The target is a DUF309 domain-containing protein: MRSEQDLFHELSYYTLSHPDPSFIHQHIVDAFAAQRADGKTKRIALTFALVGLYLHLEKGYTGRRVQLAHMEMARKKRDWPAIELPDERGDVTVSDVLAAPPGAERDSMIDTWCASVWGAYKQSHAQIARLARDMLE

The starting binder is an antibody Fv, numbered sequentially along each chain: VH: EVQLVQSGAEVKKPGASVKVSCKASGYDFTASWMHWVRQAPGQGLEWIGYIYPYNGKTTYARKFQGRVTMTADTSTSTVYMELSSLRSEDTAVYYCARRGYSGWRGRWYWGQGTLVTVSS VL: DVQVTQSPSSLSASVGDRVTITCRSSQSYHPIIASLNLSWYLHKPGKAPQLLIYEASFRASGVPDRFSGSGSGTDFTLTISSLQPEDFATYYCQQYYLLRLTFGQGTKVEIK

The two are predicted to dock like this:
Amino acid sequence: MRSEQDLFHELSYYTLSHPDPSFIHQHIVDAFAAQRADGKTKRIALTFALVGLYLHLEKGYTGRRVQLAHMEMARKKRDWPAIELPDERGDVTVSDVLAAPPGAERDSMIDTWCASVWGAYKQSHAQIARLARDMLE
Amino acid sequence: EVQLVQSGAEVKKPGASVKVSCKASGYDFTASWMHWVRQAPGQGLEWIGYIYPYNGKTTYARKFQGRVTMTADTSTSTVYMELSSLRSEDTAVYYCARRGYSGWRGRWYWGQGTLVTVSS
Amino acid sequence: DVQVTQSPSSLSASVGDRVTITCRSSQSYHPIIASLNLSWYLHKPGKAPQLLIYEASFRASGVPDRFSGSGSGTDFTLTISSLQPEDFATYYCQQYYLLRLTFGQGTKVEIK
């Protein structure tokens, strides 16, 4: 568990240490938060992470556009839903991402990681899609 | 309990195709990549490729590109591996395998294997 | 593509012997991540591969204490401290890299 946090910080350094107008860093934050969610995770945190994954993977949002969507959601201040945590959280992790060489291959593995986590939450897909539509249009 | 149960042994002639199934249970079928591996008599283990059942995306090892097709049926939690234009060297035991990531440890789970014999 | 090479290809040993098998990866990448993705298997004809060691050094459930793994980076070792009759089999290292499985060519452990 501690080693995964260290690897996430290393990956954060990679995503933040070069210019990135699309802000791919948002995607690693969402993937890590959703994958590591537990009973102590606040409902808003998990909801925002899953909406972020949905917008990126299903609607093609860049990380910057996800960030703007999160800001709009935060302004509306509502009761956030309970979301069931899956037993297995996806079999691609931050370690698999860092195994890829920097550049296009690593960025592709970030998307693969996002897909793995989002797929693990398949039971919540309709719930998250409805919430995103209701709050953002 | 994770289980991967494969279809039974097959005997095929050269030039034919074979389709092996792997039925998964005990985990979220769509959340995990499914791999296929084979071992020919007297040979080592050889990776064939994977499928991601969530979206059907596949990647095949270079040796098998053009001859292998993998599909997944989420309604039955079953993956299929089809190998075409069979040759005698395709005689092998074929395994499905997956990596489960629970308790923050990655562990590998294997099917029991399917013997495919290619003979004239 | 990453390749892994096992040494030796085969060995002869007696019950009670200490056996050491090595696995070397063709590619040096993040040493901690390489360890997290390396596994060792025992394989007997007609049976599925049996996971012995995962993440380079952790024993799988039900695997006896005589099996241990070590190493990092590109060099990994499986040790059997005191060989038993049921341990005569072929052993494989497996590396998982970018969603690809790569196996060593195997090490056959035979009775002397």
């Amino acid at each position: 568990m501690r080693s995964e946090q260290d690897l996430f910080h290393e990956l954060s350094y990679y995503t933040l240490s070069h210019p990135d107008p699309s802000f791919i860093h948002q995607h690693i934050v969402d993937a890590f938060a959703a994958q590591r969610a537990d009973g102590k995770t606040k409902r808003i945190a998990l909801t925002f992470a899953l909406v972020g994954l949905y917008l990126h993977l299903e609607k093609g949002y860049t990380g910057r556009r996800v960030q703007l969507a999160h800001m709009e959601m935060a302004r509306k201040k509502r009761d956030w839903p309970a979301i069931e945590l899956p037993d297995e959280r996806g079999d691609v992790t931050v370690s698999d991402v860092l195994a890829a060489p920097p550049g296009a291959e690593r960025d592709s593995m970030i998307d693969t990681w996002c897909a793995s986590v989002w797929g693990a939450y398949k039971q919540s897909h309709a719930q998250i899609a409805r919430l995103a539509r209701d709050m953002l249009e | 309990e994770v289980q991967l149960v494969q279809s039974g042994a097959e005997v095929k002639k050269p030039g034919a195709s074979v389709k092996v199934s792997c039925k998964a249970s005990g985990y979220d079928f769509t959340a995990s990549w499914m791999h296929w591996v084979r071992q020919a008599p007297g040979q080592g283990l050889e990776w064939i490729g994977y499928i991601y059942p969530y979206n059907g995306k596949t990647t095949y090892a270079r040796k098998f590109q053009g001859r292998v097709t993998m599909t997944a049926d989420t309604s039955t939690s079953t993956v299929y591996m089809e190998l075409s234009s069979l040759r005698s060297e395709d005689t092998a035991v074929y395994y499905c395998a997956r990596r489960g990531y629970s308790g923050w440890r990655g562990r590998w789970y294997w099917g029991q294997g399917t013997l495919v014999t290619v003979s004239s | 593509d990453v390749q892994v090479t096992q040494s030796p290809s085969s060995l002869s040993a007696s019950v009670g012997d200490r056996v050491t098998i090595t696995c070397r990866s063709s590619q040096s990448y993040h040493p901690i991540i390489a360890s997290l993705n390396l596994s060792w298997y025992l394989h007997k004809p007609g049976k599925a591969p049996q996971l012995l060691i995962y993440e380079a050094s952790f024993r799988a459930s039900g695997v006896p204490d005589r099996f241990s793994g070590s190493g990092s980076g590109t060099d990994f070792t499986l040790t059997i401290s005191s060989l038993q009759p049921e341990d005569f089999a072929t052993y494989y290292c497996q590396q998982y890299y970018l969603l690809r499985l790569t196996f060593g060519q195997g090490t056959k452990v035979e009775i002397k």

None of these binders was made or tested, so every structure and binding effect here is a computed prediction.

Light-chain I33M on the binder: predicted binding is down against the starting sequence. This CDR-L1 isoleucine nestles against target L7, S95, L98 and A99, a mostly hydrophobic patch formed by helices. Methionine is also greasy, but it is longer, unbranched and more flexible, so it may fit less snugly. The design has no reliable pose to confirm that, and the start remains the parent sequence.

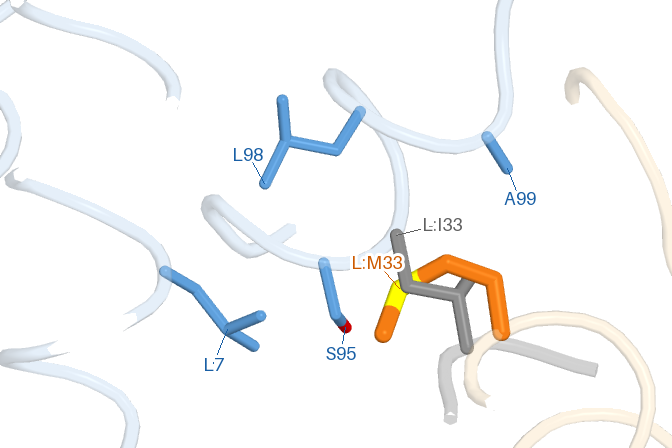
Light-chain I33M beside target L7, S95, L98 and A99, with the old side chain in gray, the new one in orange and target residues in blue. Dashes in these pictures mark polar contacts in a single prediction; only those that persist from model to model count as bonds in the text.

Light-chain variant L99F is modelled as an improved binder. The CDR-L3 leucine only grazes target V92 and T112, whereas phenylalanine rests against V92, D96 and M109. The broader ring probably fills space that leucine leaves open. Elsewhere, light-chain L36 reaches target S3 and heavy-chain A31 shifts from target A120 to G119, while heavy-chain W33 and Y54 let go of target S116 and G119, respectively. L99F joins the parent sequence.

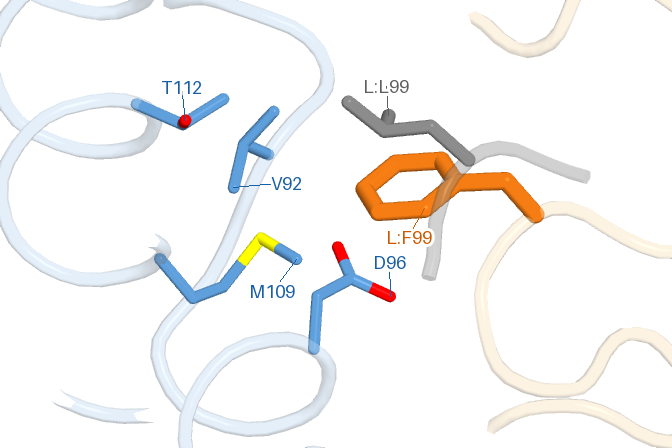
Light-chain L99F with target V92, D96, M109 and T112.

Swap in heavy-chain R99S and the binder is predicted to end up far weaker. In the parent sequence, this CDR-H3 arginine forms a salt bridge with target D96. Serine has neither the charge nor the reach to replace it, a likely reason for the drop, although the design's own pose is uncertain. Arginine stays.

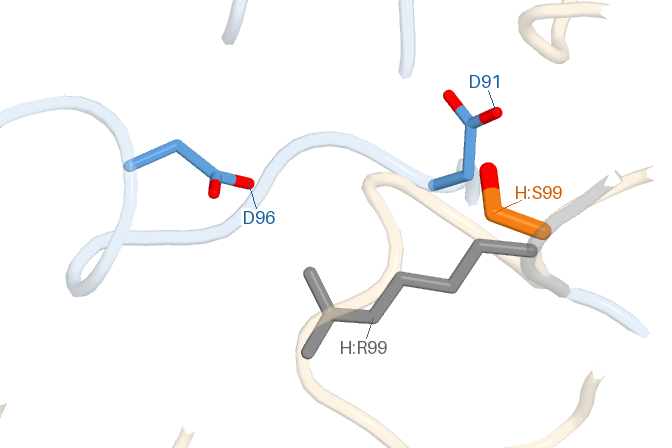
Heavy-chain R99S laid onto the parent's pose, with target D91 and D96.

With light-chain I33W, computed binding falls sharply. Isoleucine lies against target L7, L98 and A99 in the parent sequence, and no dependable pose emerges with tryptophan. Its large, rigid indole may be more than the patch can accommodate, so the swap is dropped.

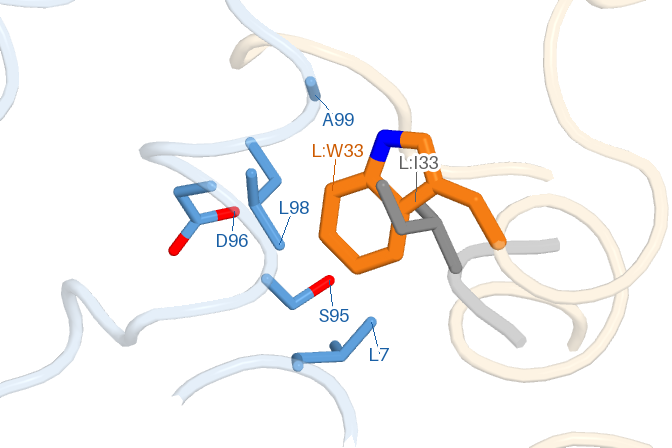
Light-chain I33W overlaid on the parent's pose, near target L7, S95, D96, L98 and A99.

Heavy-chain variant G100Q behaves as a badly compromised binder in the prediction. This CDR-H3 glycine just brushes target E88 and D91. Glycine takes up little room and allows backbone angles that other residues resist, so glutamine could crowd the interface or distort the loop. Without a trustworthy pose, either remains possible. Glycine is kept.

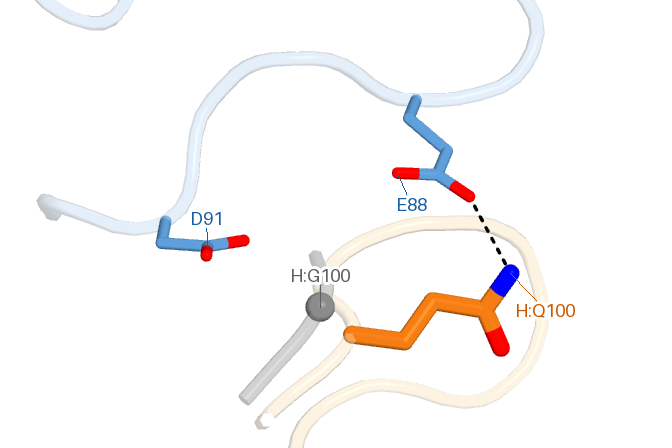
Heavy-chain G100Q next to target E88 and D91.

Put in heavy-chain Y52F and the expected result is a weaker binder. The CDR-H2 tyrosine leans on target T112, and phenylalanine removes only its hydroxyl. That hints at a role for the polar tip, but the parent's packing contact does not explain the loss, and the new contacts are uncertain. The parent sequence is unchanged.

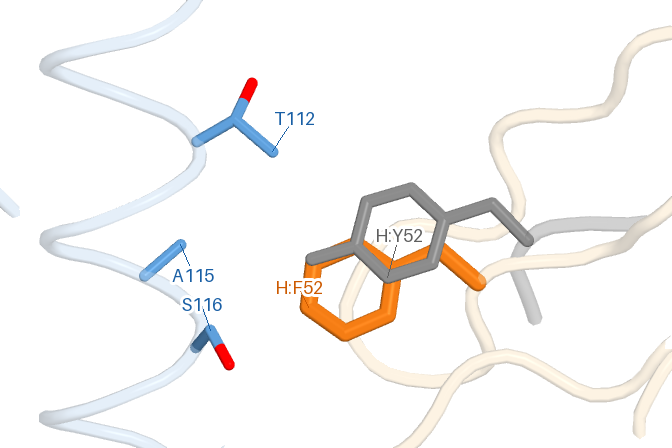
Heavy-chain Y52F with target T112, A115 and S116.

Heavy-chain Y101F sends predicted binding far below that of the parent sequence. This CDR-H3 tyrosine hydrogen-bonds to target E4, sits against E4, Q35 and T93, and makes a backbone-to-backbone hydrogen bond with R89. Phenylalanine cannot offer the side-chain hydrogen bond and may leave a purely nonpolar ring beside a carboxylate. The design yields no convincing pose and is set aside.

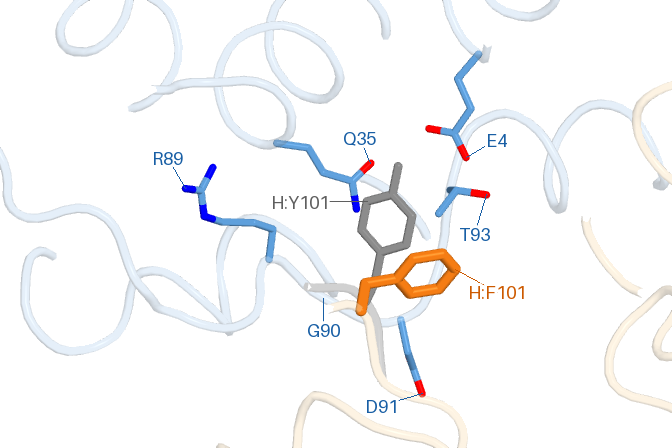
Heavy-chain Y101F among target E4, Q35, R89 and T93.

Heavy-chain variant Y101N is modelled as roughly equivalent to the parent sequence. Asparagine gives up the contacts with target E4, Q35 and T93 but keeps the backbone bond to R89. It also settles against target R89 and G90, hydrogen-bonds to the G90 backbone, and uses its own backbone to bond with E88. Heavy-chain W104 picks up target R89, while heavy-chain A31 loses target G119 and heavy-chain S102 loses its bond to target D87.

A small polar residue can apparently make up for the missing tyrosine through different hydrogen bonds, which phenylalanine's side chain cannot form. With no clear gain, tyrosine stays.

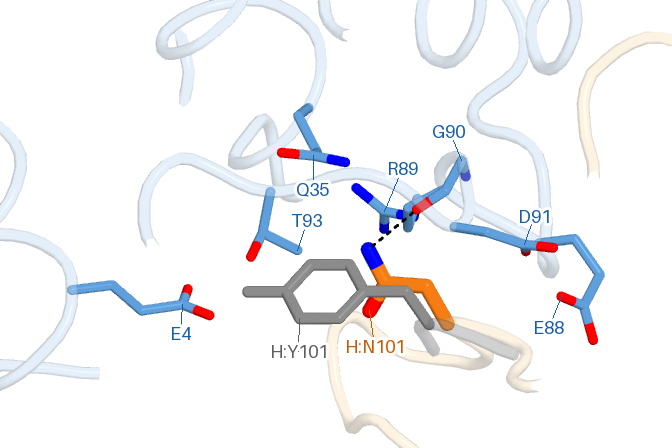
Heavy-chain Y101N among target E4, Q35, E88, R89, G90 and T93.

Swap in light-chain I33M, now alongside L99F, and the binder comes out far weaker in the prediction. Isoleucine's fit against target L7, L98 and A99 again gives way to an unresolved pose. Methionine fares poorly in both backgrounds, suggesting that hydrophobic character alone is not enough here. Isoleucine is retained.

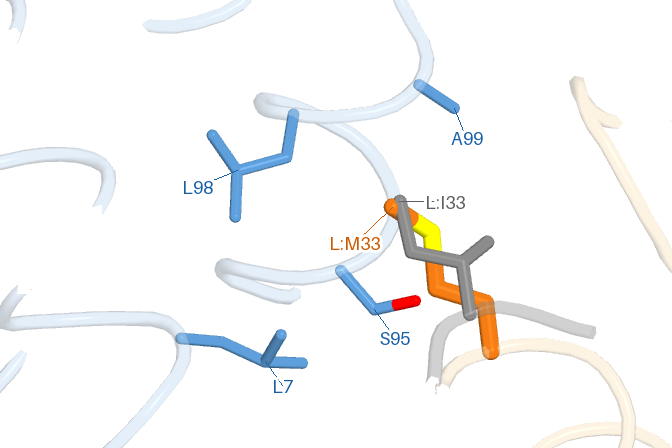
Light-chain I33M with target L7, S95, L98 and A99.

Light-chain Y29E leaves computed binding about level with the parent sequence. The CDR-L1 tyrosine only skims target L98, A99 and R106, and glutamate makes no lasting contact, even with that arginine nearby. Farther off, heavy-chain G103 gains a backbone bond with target D87, heavy-chain W104 trades target Q35 for D38, and heavy-chain A31 loses target G119. The position looks peripheral, and the swap is not carried forward.

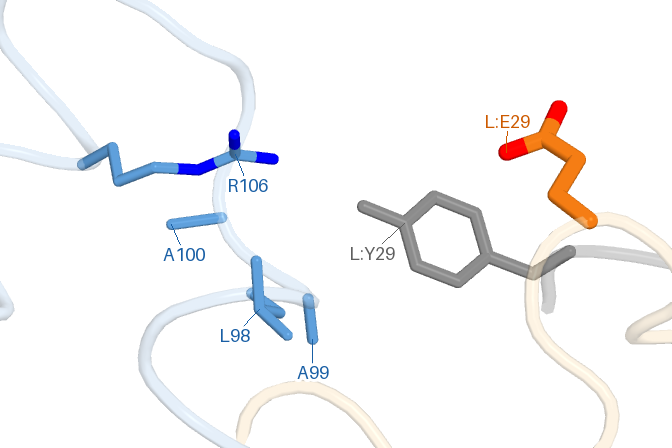
Light-chain Y29E near target L98, A99, A100 and R106.

Heavy-chain variant Y52E is predicted to be a severely compromised binder. It replaces the ring lying against target T112 with a flexible, charged side chain, and its pose cannot be placed reliably. Lost packing and the cost of partly burying a charge are plausible causes. Taken with Y52F, this suggests the site prefers both ring and hydroxyl, and the parent sequence keeps them.

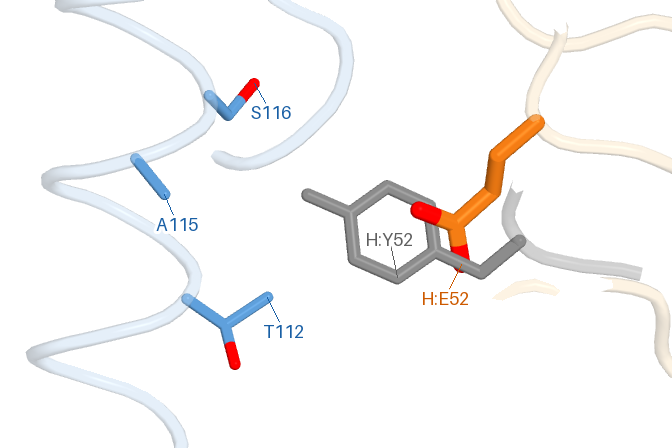
Heavy-chain Y52E beside target T112, A115 and S116.

Introduce light-chain I33L and the modelled binder ends up much weaker. Leucine has the same atoms as isoleucine, with the branch one carbon farther from the backbone. Its contacts are uncertain, but such a large drop implies that the fit against target L7, L98 and A99, or the loop conformation behind it, depends on precise shape. The swap is discarded.

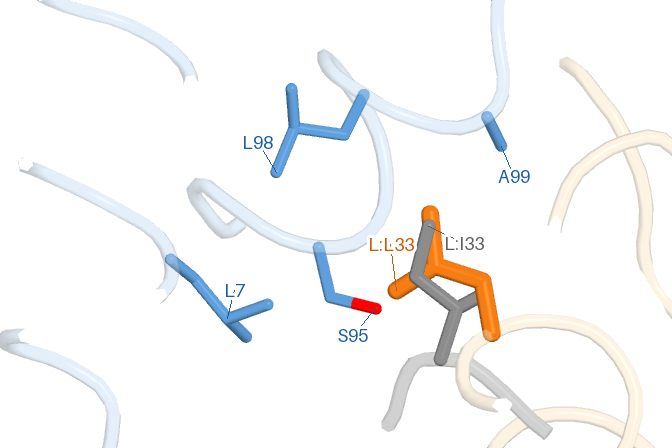
Light-chain I33L facing target L7, S95, L98 and A99.

Heavy-chain Y109S on the binder: expected binding is down against the parent sequence. This CDR-H3 tyrosine hydrogen-bonds to target E88. Serine also carries a hydroxyl, but probably holds it too close to the backbone to reach that partner, though there is no firm pose to check. Tyrosine remains.

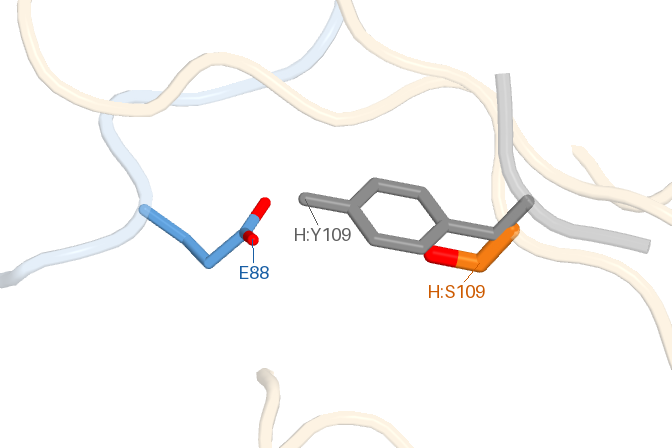
Heavy-chain Y109S with target E88.

Light-chain variant I33F behaves as a much poorer binder in the computation, with no well-defined pose. A flat aromatic ring seems ill suited to the space that isoleucine occupies against target L7, L98 and A99. That agrees with the shape preference suggested by methionine, tryptophan and leucine, and the parent sequence stands.

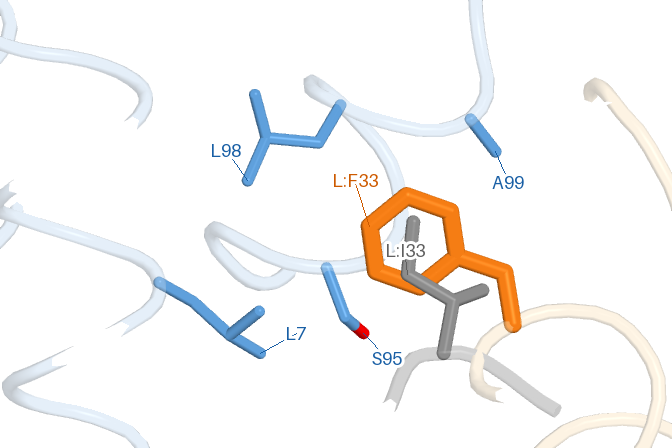
Light-chain I33F alongside target L7, S95, L98 and A99.

Swap in heavy-chain A31T and the binder is predicted to end up far stronger. The CDR-H1 alanine rests on target G119, whereas threonine makes only glancing contact with A115 and S116, which hardly explains so large a gain. Other contacts gather around target E88: heavy-chain V2 and Y27 now press against it, and the backbone of heavy-chain Y101 hydrogen-bonds to it. The branched threonine may help by adjusting how the heavy chain sits. A31T joins L99F in the parent sequence.

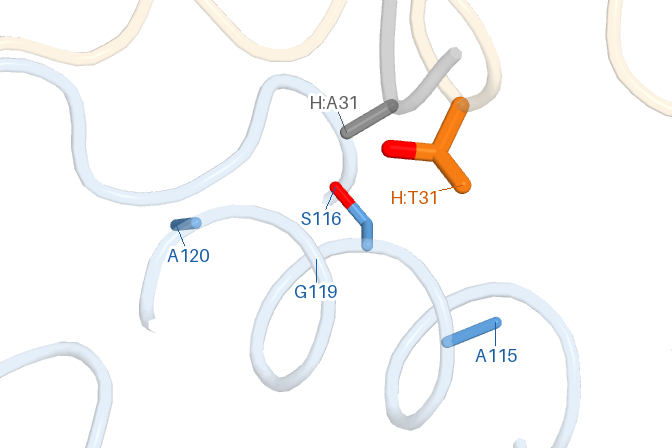
Heavy-chain A31T with target A115, S116, G119 and A120.

With heavy-chain P53V, computed binding is up on the new parent sequence. Neither residue makes steady target contact from this CDR-H2 position, so the effect is presumably indirect, perhaps because removing proline's ring lets the backbone relax. Heavy-chain W33 and R98 gain packing against target D91, while heavy-chain Y101 gains a hydrogen bond to target R36 and loses its backbone bond to E88. The swap is kept.

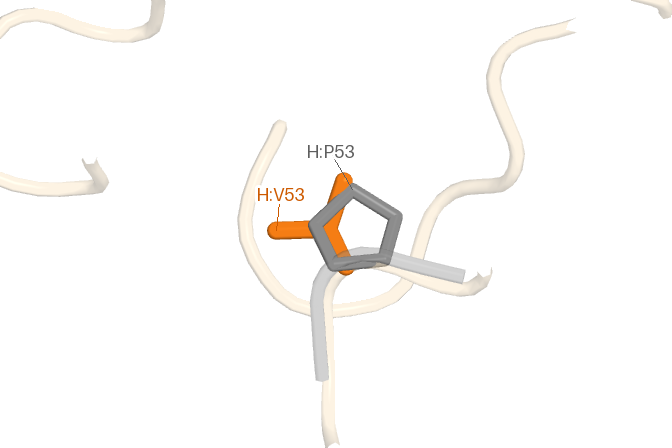
Heavy-chain P53V, with no target residue close enough to be drawn.

The best design combines light-chain L99F with heavy-chain A31T/P53V. It has a confidently modelled interface and is predicted to bind far better than the start.

Its sequence is: VH: EVQLVQSGAEVKKPGASVKVSCKASGYDFTTSWMHWVRQAPGQGLEWIGYIYVYNGKTTYARKFQGRVTMTADTSTSTVYMELSSLRSEDTAVYYCARRGYSGWRGRWYWGQGTLVTVSS VL: DVQVTQSPSSLSASVGDRVTITCRSSQSYHPIIASLNLSWYLHKPGKAPQLLIYEASFRASGVPDRFSGSGSGTDFTLTISSLQPEDFATYYCQQYYLFRLTFGQGTKVEIK

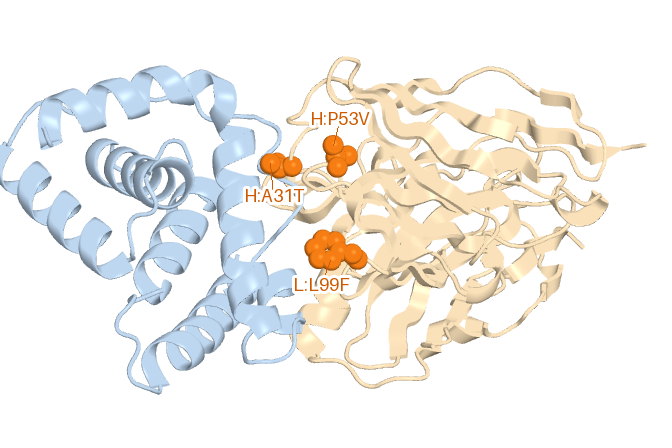
The whole final complex, with the target in pale blue, the binder in pale orange and the side chains that differ from the start as orange spheres.

Against this target, the predictions favor closely fitted hydrophobic side chains on the light chain. Light-chain position 33 prefers isoleucine against target L7, L98 and A99, while light-chain position 99 does better with phenylalanine against target V92, D96 and M109.

Along the acidic target loop from D87 to D91, they favor positive charge and hydrogen bonding. In the final model, heavy-chain R98 forms salt bridges with target E88 and D91, and heavy-chain Y109 reaches E88 with a hydrogen bond. Heavy-chain position 101 accepts tyrosine or asparagine, both capable of side-chain hydrogen bonds. Toward the helix carrying target T112 and A115, the preferred heavy-chain residues are Y52 and T31, with V53 apparently helping indirectly.

The predictions argue against reshaping light-chain I33, even to leucine, putting a long side chain at heavy-chain G100, stripping the hydroxyl from heavy-chain Y52 or Y101, making heavy-chain position 52 acidic, or shortening heavy-chain Y109. They also favor keeping heavy-chain R99, although its earlier salt bridge to target D96 does not appear in the final model.